Scientist: The binder covers a patch of helices and neighbouring loops on the target, an XRE family transcriptional regulator from Bacillota.

The target sequence is: MYLNKEKIKELMQVKAGGNYHEFARQLRIDVAQLHRVLNTQAKAGPKLLGCFMRYCQDNGLDFKQYIFLEEPLHVCNSSQTTVLDTGTEGK

The starting antibody Fv is: VH: EVQLQQSGPELVKPGASVKMSCKASGYTFTSYEINWVKQSHGKSLEWIGRIVPSKGNTFYNQKFKGKATLTVDKSSRTAHMELRSLTSADSALYFCVRFTIDDKPDTSYWGQGTTVTVSS VL: DILLTQSPAILSVSPGERVSFSCRASQSLDKLLHWYQQRTNGSPRLVIKYANELVSGIPSRFSGSGSGTDFTLSINSVESEDIADYYCQQDSQSPPTFGGGTKLEIK

A model of the two together, with the target as the first chain:
């Protein structure tokens, strides 16, 4: 599971005026962690993902619009699994 | 070996337009934003804007709206910036930049810059 | 826009001396402050990210410190190859902005 960094930055522009401190406050996460997952290849951890899912639910947003599902589910019993550490899609 | 290769220097007259290019290589062009930065005499650096190559959507510094237009050509992996209604204040060195950092290498990439000289 | 004020404009030191570059922000940045080196006729290159993280390939004599509004880049034993302009840059909010730079000279 990978964040769609472009769509999340667009959301930040709308919801927080492009301000990482304000968006991090709304998401209830550390601002440096938010910045890293949007501007580096750092992966989002379970806490950040959970906070973002909760934010989407609270704001009537579809969480699936903000992720890529290119990484196969590891414990999925119905398919072969291929792990890609750096799957990136354009908009 | 990520590289951003910019077009050569431009000598232009006031009131004209100029369009410069930034050709990317060594990475997946559509996966990273291209930013543009102006460096004026006296060395000050100003962010102009960025473009997302996958969709062509743009974000501008308000100061440069109406002055700069950012576009991409995905087939040639090239970003362009056009500056219109040129004045002597537009004489500067212009960089294209990939700010997004991979794990290895963990750095940003800058083009070599395009010098624009507006002759009065 | 967030204003970044760098001081002094010029640092002139002898080889092997320790030098510190100051960057002050008009608003708190947390650690979202980065340092670039630009040699004469060169493009900027990133030397410190997130206030205090050394970029791979940058010599270990470079270090960064600070958080909030006051940030410092340090070189603990200056070498001739360190002659350059140094810029701080914030990207905590749009537009990203740069400081005015500090020129390092070696006596």
């Amino acid at each position: 599971m990978y964040l769609n960094k472009e769509k999340i930055k667009e959301l930040m522009q709308v919801k927080a005026g492009g301000n990482y401190h304000e968006f991090a406050r709304q998401l209830r996460i550390d601002v440096a962690q938010l910045h890293r997952v949007l501007n580096t290849q750092a992966k989002a951890g379970p806490k950040l993902l959970g906070c973002f899912m909760r934010y989407c639910q609270d704001n009537g947003l579809d969480f699936k619009q903000y992720i890529f599902l290119e990484e196969p589910l590891h414990v999925c019993n119905s398919s072969q699994t291929t792990v890609l550490d750096t799957g990136t899609e354009g908009k | 070996e990520v590289q951003l290769q910019q077009s050569g220097p431009e000598l232009v007259k006031p009131g004209a337009s100029v369009k410069m290019s930034c050709k990317a290589s060594g990475y997946t062009f559509t996966s990273y934003e291209i930013n543009w930065v102006k460096q004026s005499h006296g060395k000050s650096l100003e962010w102009i804007g960025r473009i997302v190559p996958s969709k062509g959507n743009t974000f501008y510094n308000q100061k440069f709206k109406g002055k700069a237009t950012l576009t991409v050509d995905k087939s040639s992996r090239t970003a362009h910036m056009e500056l219109r209604s040129l004045t002597s204040a537009d004489s500067a060195l212009y960089f294209c930049v990939r700010f997004t950092i991979d794990d290895k290498p963990d750095t940003s990439y800058w083009g070599q810059g395009t010098t624009v000289t507006v002759s009065s | 826009d967030i204003l970044l004020t760098q001081s002094p404009a010029i640092l002139s030191v002898s080889p092997g001396e320790r030098v510190s570059f100051s960057c002050r922000a008009s608003q708190s940045l947390d650690k979202l402050l980065h340092w670039y080196q630009q040699r004469t006729n060169g493009s900027p290159r990133l030397v410190i990210k997130y206030a205090n993280e050394l970029v791979s390939g940058i010599p270990s004599r470079f270090s960064g410190s600070g958080s909030g509004t006051d940030f410092t880049l340090s070189i603990n034993s200056v070498e001739s190859e360190d002659i350059a302009d140094y810029y701080c840059q914030q990207d905590s909010q749009s537009p990203p902005t740069f400081g005015g730079g500090t020129k390092l000279e070696i006596k």

HC and LC mark its heavy and light chains, each numbered sequentially. How do they sit on that surface?

Colleague: The HC meets the target's acidic E6 and E10, along with N39 and T40. The LC covers target N19 to H21 and a helix bearing V31, A32, H35 and R36. All structures are predicted, and each effect comes from comparing computed interfaces, with nothing measured.

Scientist: What does HC I101->L do in CDR-H3?

Colleague: The modelled interface improves, and this mutant becomes the incumbent, the design that further swaps build on and are judged against. Isoleucine packs against target T40 and shares a backbone hydrogen bond with N39. In a shifted pose, leucine only grazes those residues and H35, so the contacts don't explain the gain.

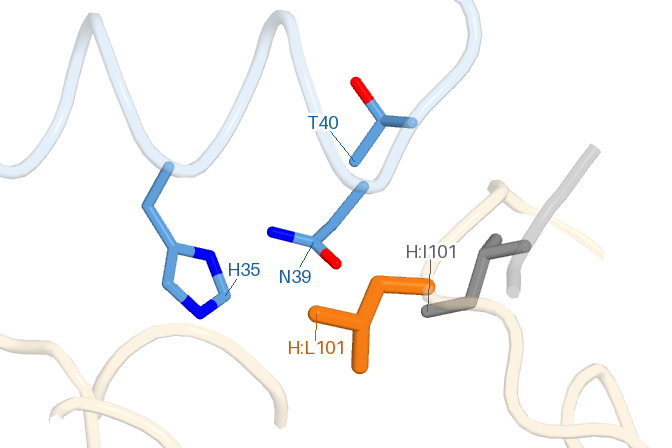
HC I101->L with the old binder overlaid on the new pose, showing the old side chain in gray, the new in orange, and target H35, N39 and T40 in blue. In every panel, a dashed line is a polar contact in that particular model; the description keeps to bonds found in a majority of the models.

Scientist: And LC D91->N, in CDR-L3?

Colleague: The predicted effect is negative. Aspartate rests against target H35 and hydrogen bonds to it through both backbone and side chain. Asparagine keeps the bonds but loses the packing as the pose moves. Their shapes are similar, so the negative charge may matter.

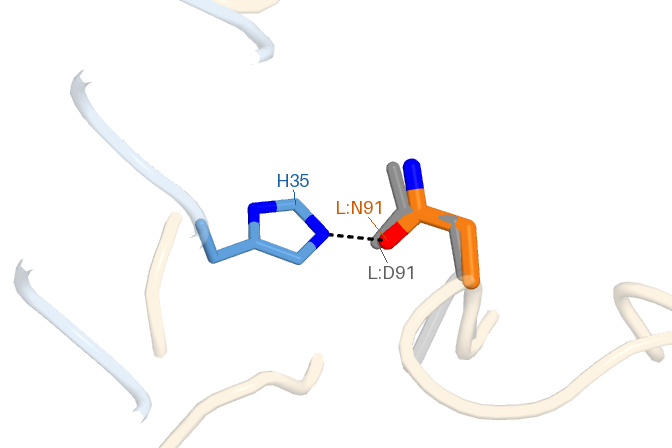
LC D91->N beside target H35.

Scientist: How about LC D30->L, in CDR-L1?

Colleague: It is predicted to be strongly deleterious. The aspartate touches target V31 and lies near the like-charged target D30. Leucine might seem a way to relieve repulsion, but the mutant has no reliable pose, leaving the cause unclear.

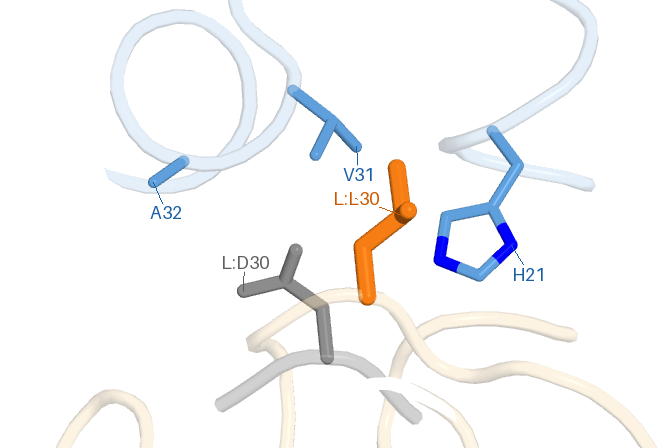
LC D30->L with target H21, V31 and A32.

Scientist: In the same loop, what comes of LC L32->I?

Colleague: The modelled interaction gets stronger, making this the incumbent. Leucine contacts target A32 and H35, and isoleucine reaches V31 as well, so branching nearer the backbone may fit this helix better. The pose also adjusts: HC E33 gains a salt bridge to target K9 and HC T100 meets target N39, although HC K55 approaches the similarly charged target K7.

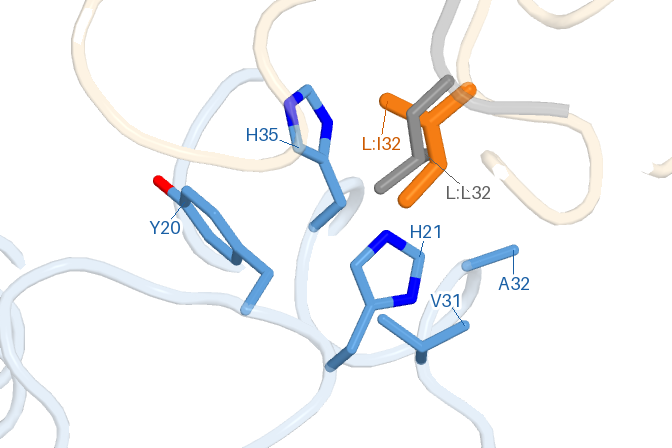
LC L32->I with target Y20, H21, V31, A32 and H35.

Scientist: What about LC S28->A, also in CDR-L1?

Colleague: The modelled interface deteriorates sharply. Serine only brushes target H21, and alanine makes no lasting contact. The pose changes, adding hydrogen bonds from other LC residues to target H21 but taking LC K31 off target A32. The effect may be indirect, through how the loop sits.

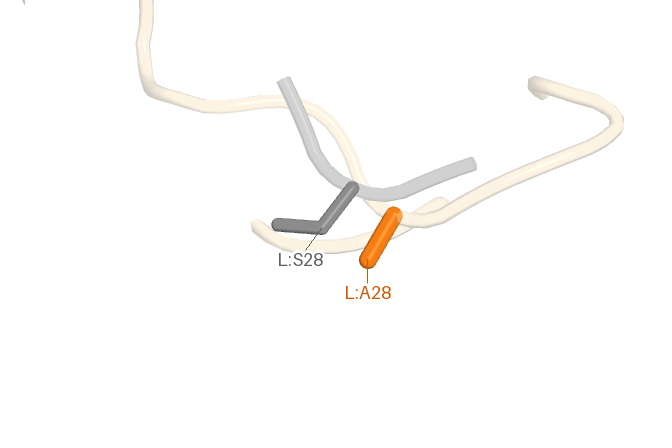
LC S28->A, with the old binder overlaid on the new pose.

Scientist: Back in CDR-H3, how does HC L101->F fare?

Colleague: Its predicted effect is strongly negative. In the incumbent's current pose, leucine lies against target T40, and its backbone hydrogen bonds to target N39 and Q41. Phenylalanine trades all that for contact with target H35. The ring is probably too bulky to preserve that backbone arrangement.

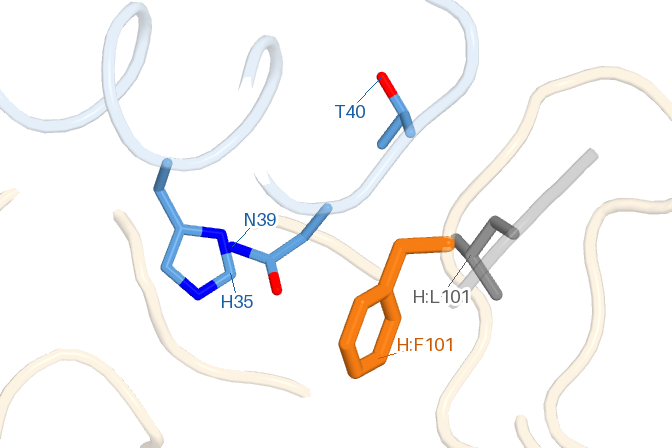
HC L101->F with target H35, N39 and T40.

Scientist: What happens with LC D91->S?

Colleague: The modelled interaction gets much weaker. Serine retains the hydrogen bonds to target H35, without aspartate's packing. As the binder shifts, HC D102 gains contacts with target T40 and Q41, but HC T100 and L101 lose contacts at target N39 and T40. A small LC change seems to unsettle the HC too.

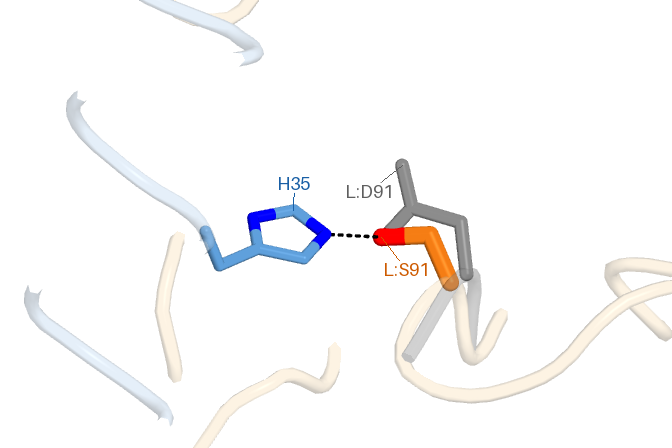
LC D91->S by target H35, with the old binder overlaid on the new pose.

Scientist: And LC Y50->I, in CDR-L2?

Colleague: That swap is predicted to be highly deleterious. Tyrosine hydrogen bonds to target H35 and lies across H35, R36 and T40. Isoleucine, in an altered pose, keeps only the packing against H35. It has no hydroxyl and presumably lacks the ring's reach.

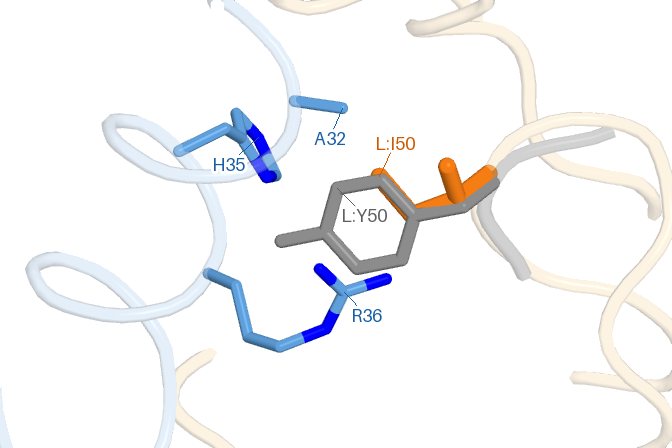
LC Y50->I by target A32, H35 and R36, with the old binder overlaid on the new pose.

Scientist: What does LC Y50->D give?

Colleague: A large negative effect is predicted, and no dependable pose emerges. An acid could in principle pair with target R36, but the short aspartate probably cannot replace tyrosine's broad contact surface.

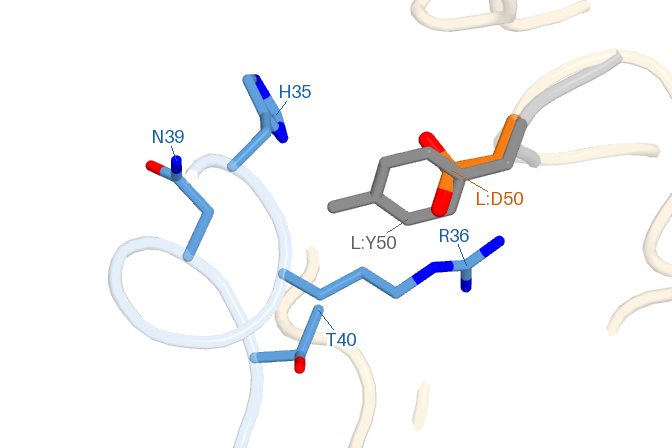
LC Y50->D by target H35, R36, N39 and T40, with the mutant overlaid on the earlier pose.

Scientist: Over in CDR-H1, what about HC E33->Q?

Colleague: The modelled interface deteriorates badly. Glutamate forms a salt bridge with target K9, whereas glutamine touches and hydrogen bonds to target E6. HC L101 and D103 also lose contacts with target Q41. The new neutral bond apparently fails to make up for the charge pair.

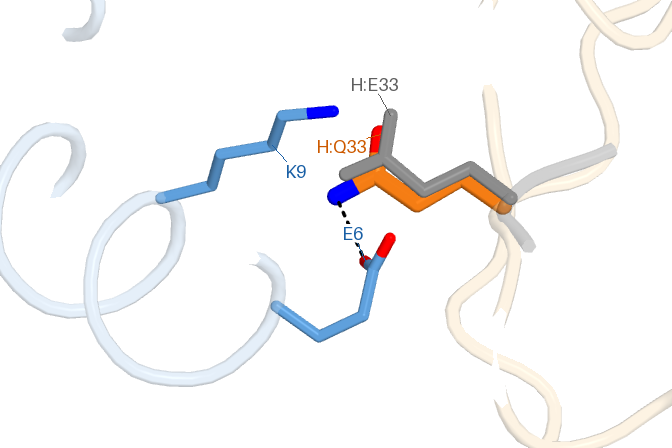
HC E33->Q by target E6 and K9, with the old binder overlaid on the new pose.

Scientist: How does LC D91->L turn out?

Colleague: It makes the modelled interaction far weaker. Leucine's side chain cannot hydrogen bond, and of aspartate's contacts with target H35, only the backbone bond survives. The pose moves, and the bridge from HC E33 to target K9 breaks, which probably adds to the cost.

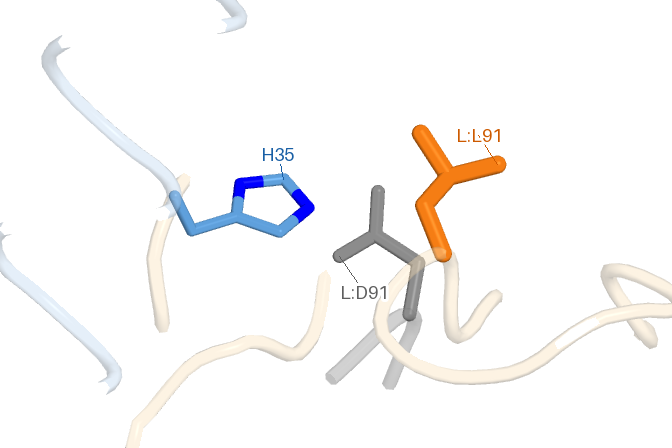
LC D91->L beside target H35.

Scientist: And HC E33->G?

Colleague: The predicted effect is very negative. Glycine has no side chain to pair with target K9 and makes no stable contact. In the resulting pose, target E6 gains a salt bridge from HC R50 but loses its hydrogen bond from HC S54. As with glutamine, losing the K9 pairing is the likely cause.

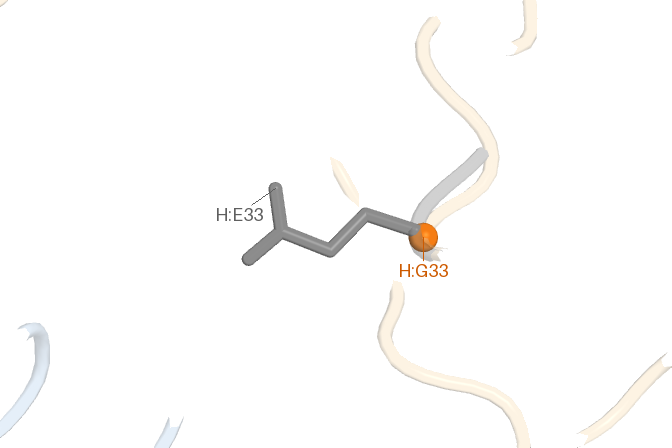
HC E33->G, with the old binder overlaid on the new pose.

Scientist: What does HC N57->Y do in CDR-H2?

Colleague: It is predicted to be deleterious. Asparagine hydrogen bonds to target E10, while tyrosine simply leans against it. That carboxylate seems to prefer a well-placed donor to extra bulk, even though HC K55 no longer sits close to target K7.

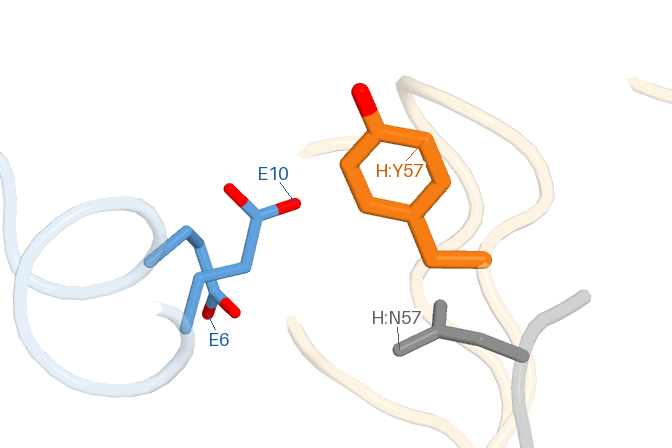
HC N57->Y with target E6 and E10.

Scientist: How about HC T100->R, in CDR-H3?

Colleague: The modelled interaction weakens. Threonine sits against target N39, but arginine only skims N39 and Q41. With the pose displaced, HC D102 settles against target T40 and Q41, while HC L101 and D103 lose their Q41 contacts. A compact residue may seat this loop better.

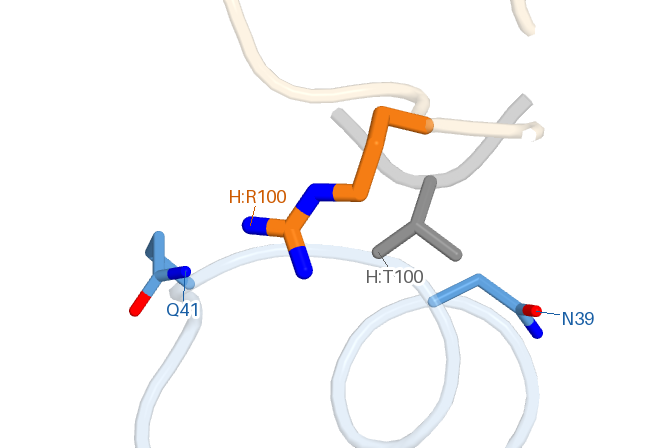
HC T100->R with target N39 and Q41.

Scientist: What is the effect of LC S28->Q?

Colleague: The modelled interface deteriorates, though less than with alanine. Serine's faint touch on target H21 becomes a hydrogen bond from glutamine's backbone, and the pose changes. That local gain doesn't account for the outcome.

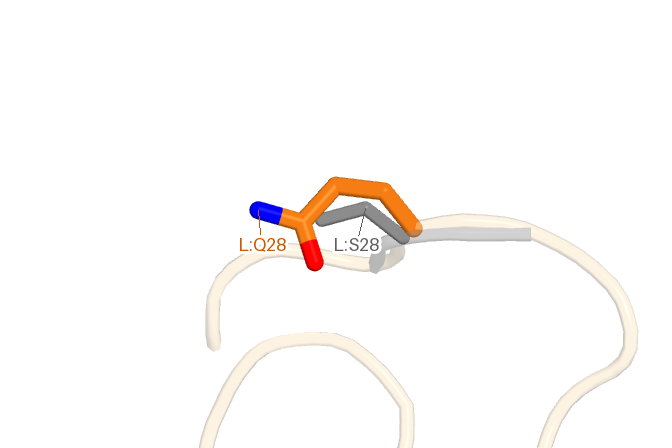
LC S28->Q, with the old binder overlaid on the new pose.

Scientist: And LC D91->T?

Colleague: This mutant is predicted to be strongly deleterious. Threonine keeps the hydrogen bonds to target H35 but loses the packing. The binder shifts, HC L101 loses contacts with target T40 and Q41, and HC R50 nears the positive target K9. Together with the other swaps here, this suggests that hydrogen bonding is insufficient without aspartate's charge and fit.

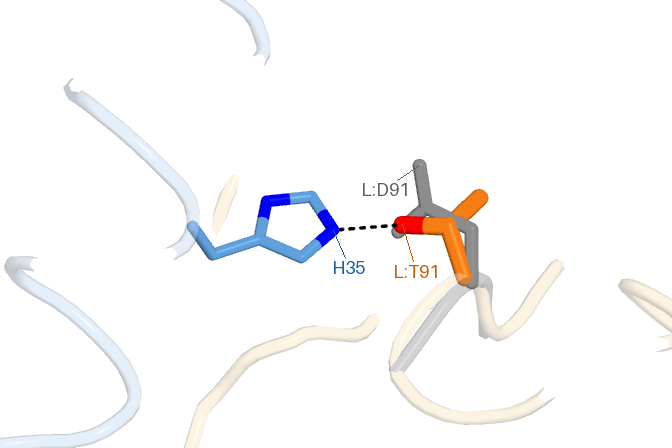
LC D91->T beside target H35.

Scientist: What comes of LC Y50->E?

Colleague: The modelled interaction becomes much weaker, with no trustworthy pose to inspect. Glutamate reaches further than aspartate, yet it presumably still cannot cover target H35, R36 and T40 as tyrosine does.

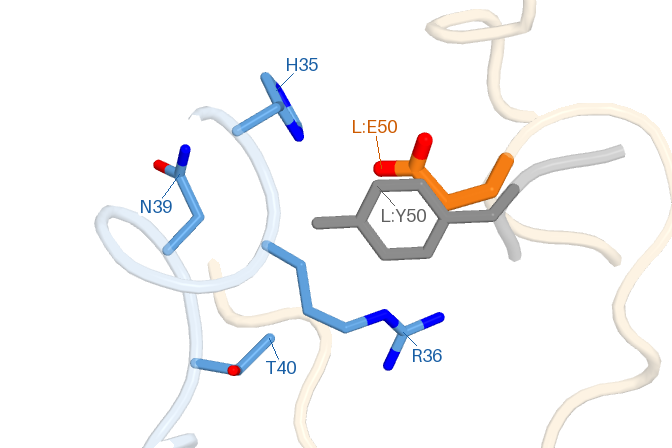
LC Y50->E with target H35, R36, N39 and T40.

Scientist: Which design comes out best overall?

Colleague: The incumbent carrying HC I101->L and LC L32->I. Its interface is confidently predicted, and the modelled improvement over the start is large.

Its sequence is: VH: EVQLQQSGPELVKPGASVKMSCKASGYTFTSYEINWVKQSHGKSLEWIGRIVPSKGNTFYNQKFKGKATLTVDKSSRTAHMELRSLTSADSALYFCVRFTLDDKPDTSYWGQGTTVTVSS VL: DILLTQSPAILSVSPGERVSFSCRASQSLDKILHWYQQRTNGSPRLVIKYANELVSGIPSRFSGSGSGTDFTLSINSVESEDIADYYCQQDSQSPPTFGGGTKLEIK

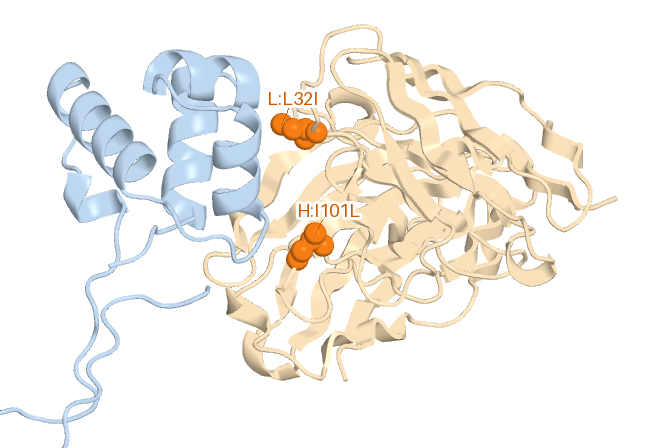
The whole final complex, with the target pale blue, the binder pale orange and the side chains that differ from the start as orange spheres.

Scientist: So what does this target want from a binder?

Colleague: The predictions favor surrounding target H35 with an aspartate at LC 91 that bonds and packs, a tyrosine at LC 50 that also spans target R36 and T40, and an isoleucine at LC 32 that also covers target V31 and A32. Nearby, LC E53 pairs with target R36 and LC S92 bonds to target Y20 and H21, though no swap tests either.

On the HC, they favor glutamate at 33 for target K9 and asparagine at 57 for target E10. A compact threonine at HC 100 and leucine at HC 101 suit the target's N39 to Q41 stretch, where the binder's backbone supplies hydrogen bonds.

They argue against removing the acids at HC 33 and LC 91, replacing the LC 50 ring with an aliphatic or acidic side chain, or adding bulk at HC 57, 100 or 101. They also favor keeping LC S28 and D30, whose modest contacts understate the predicted cost of changing them.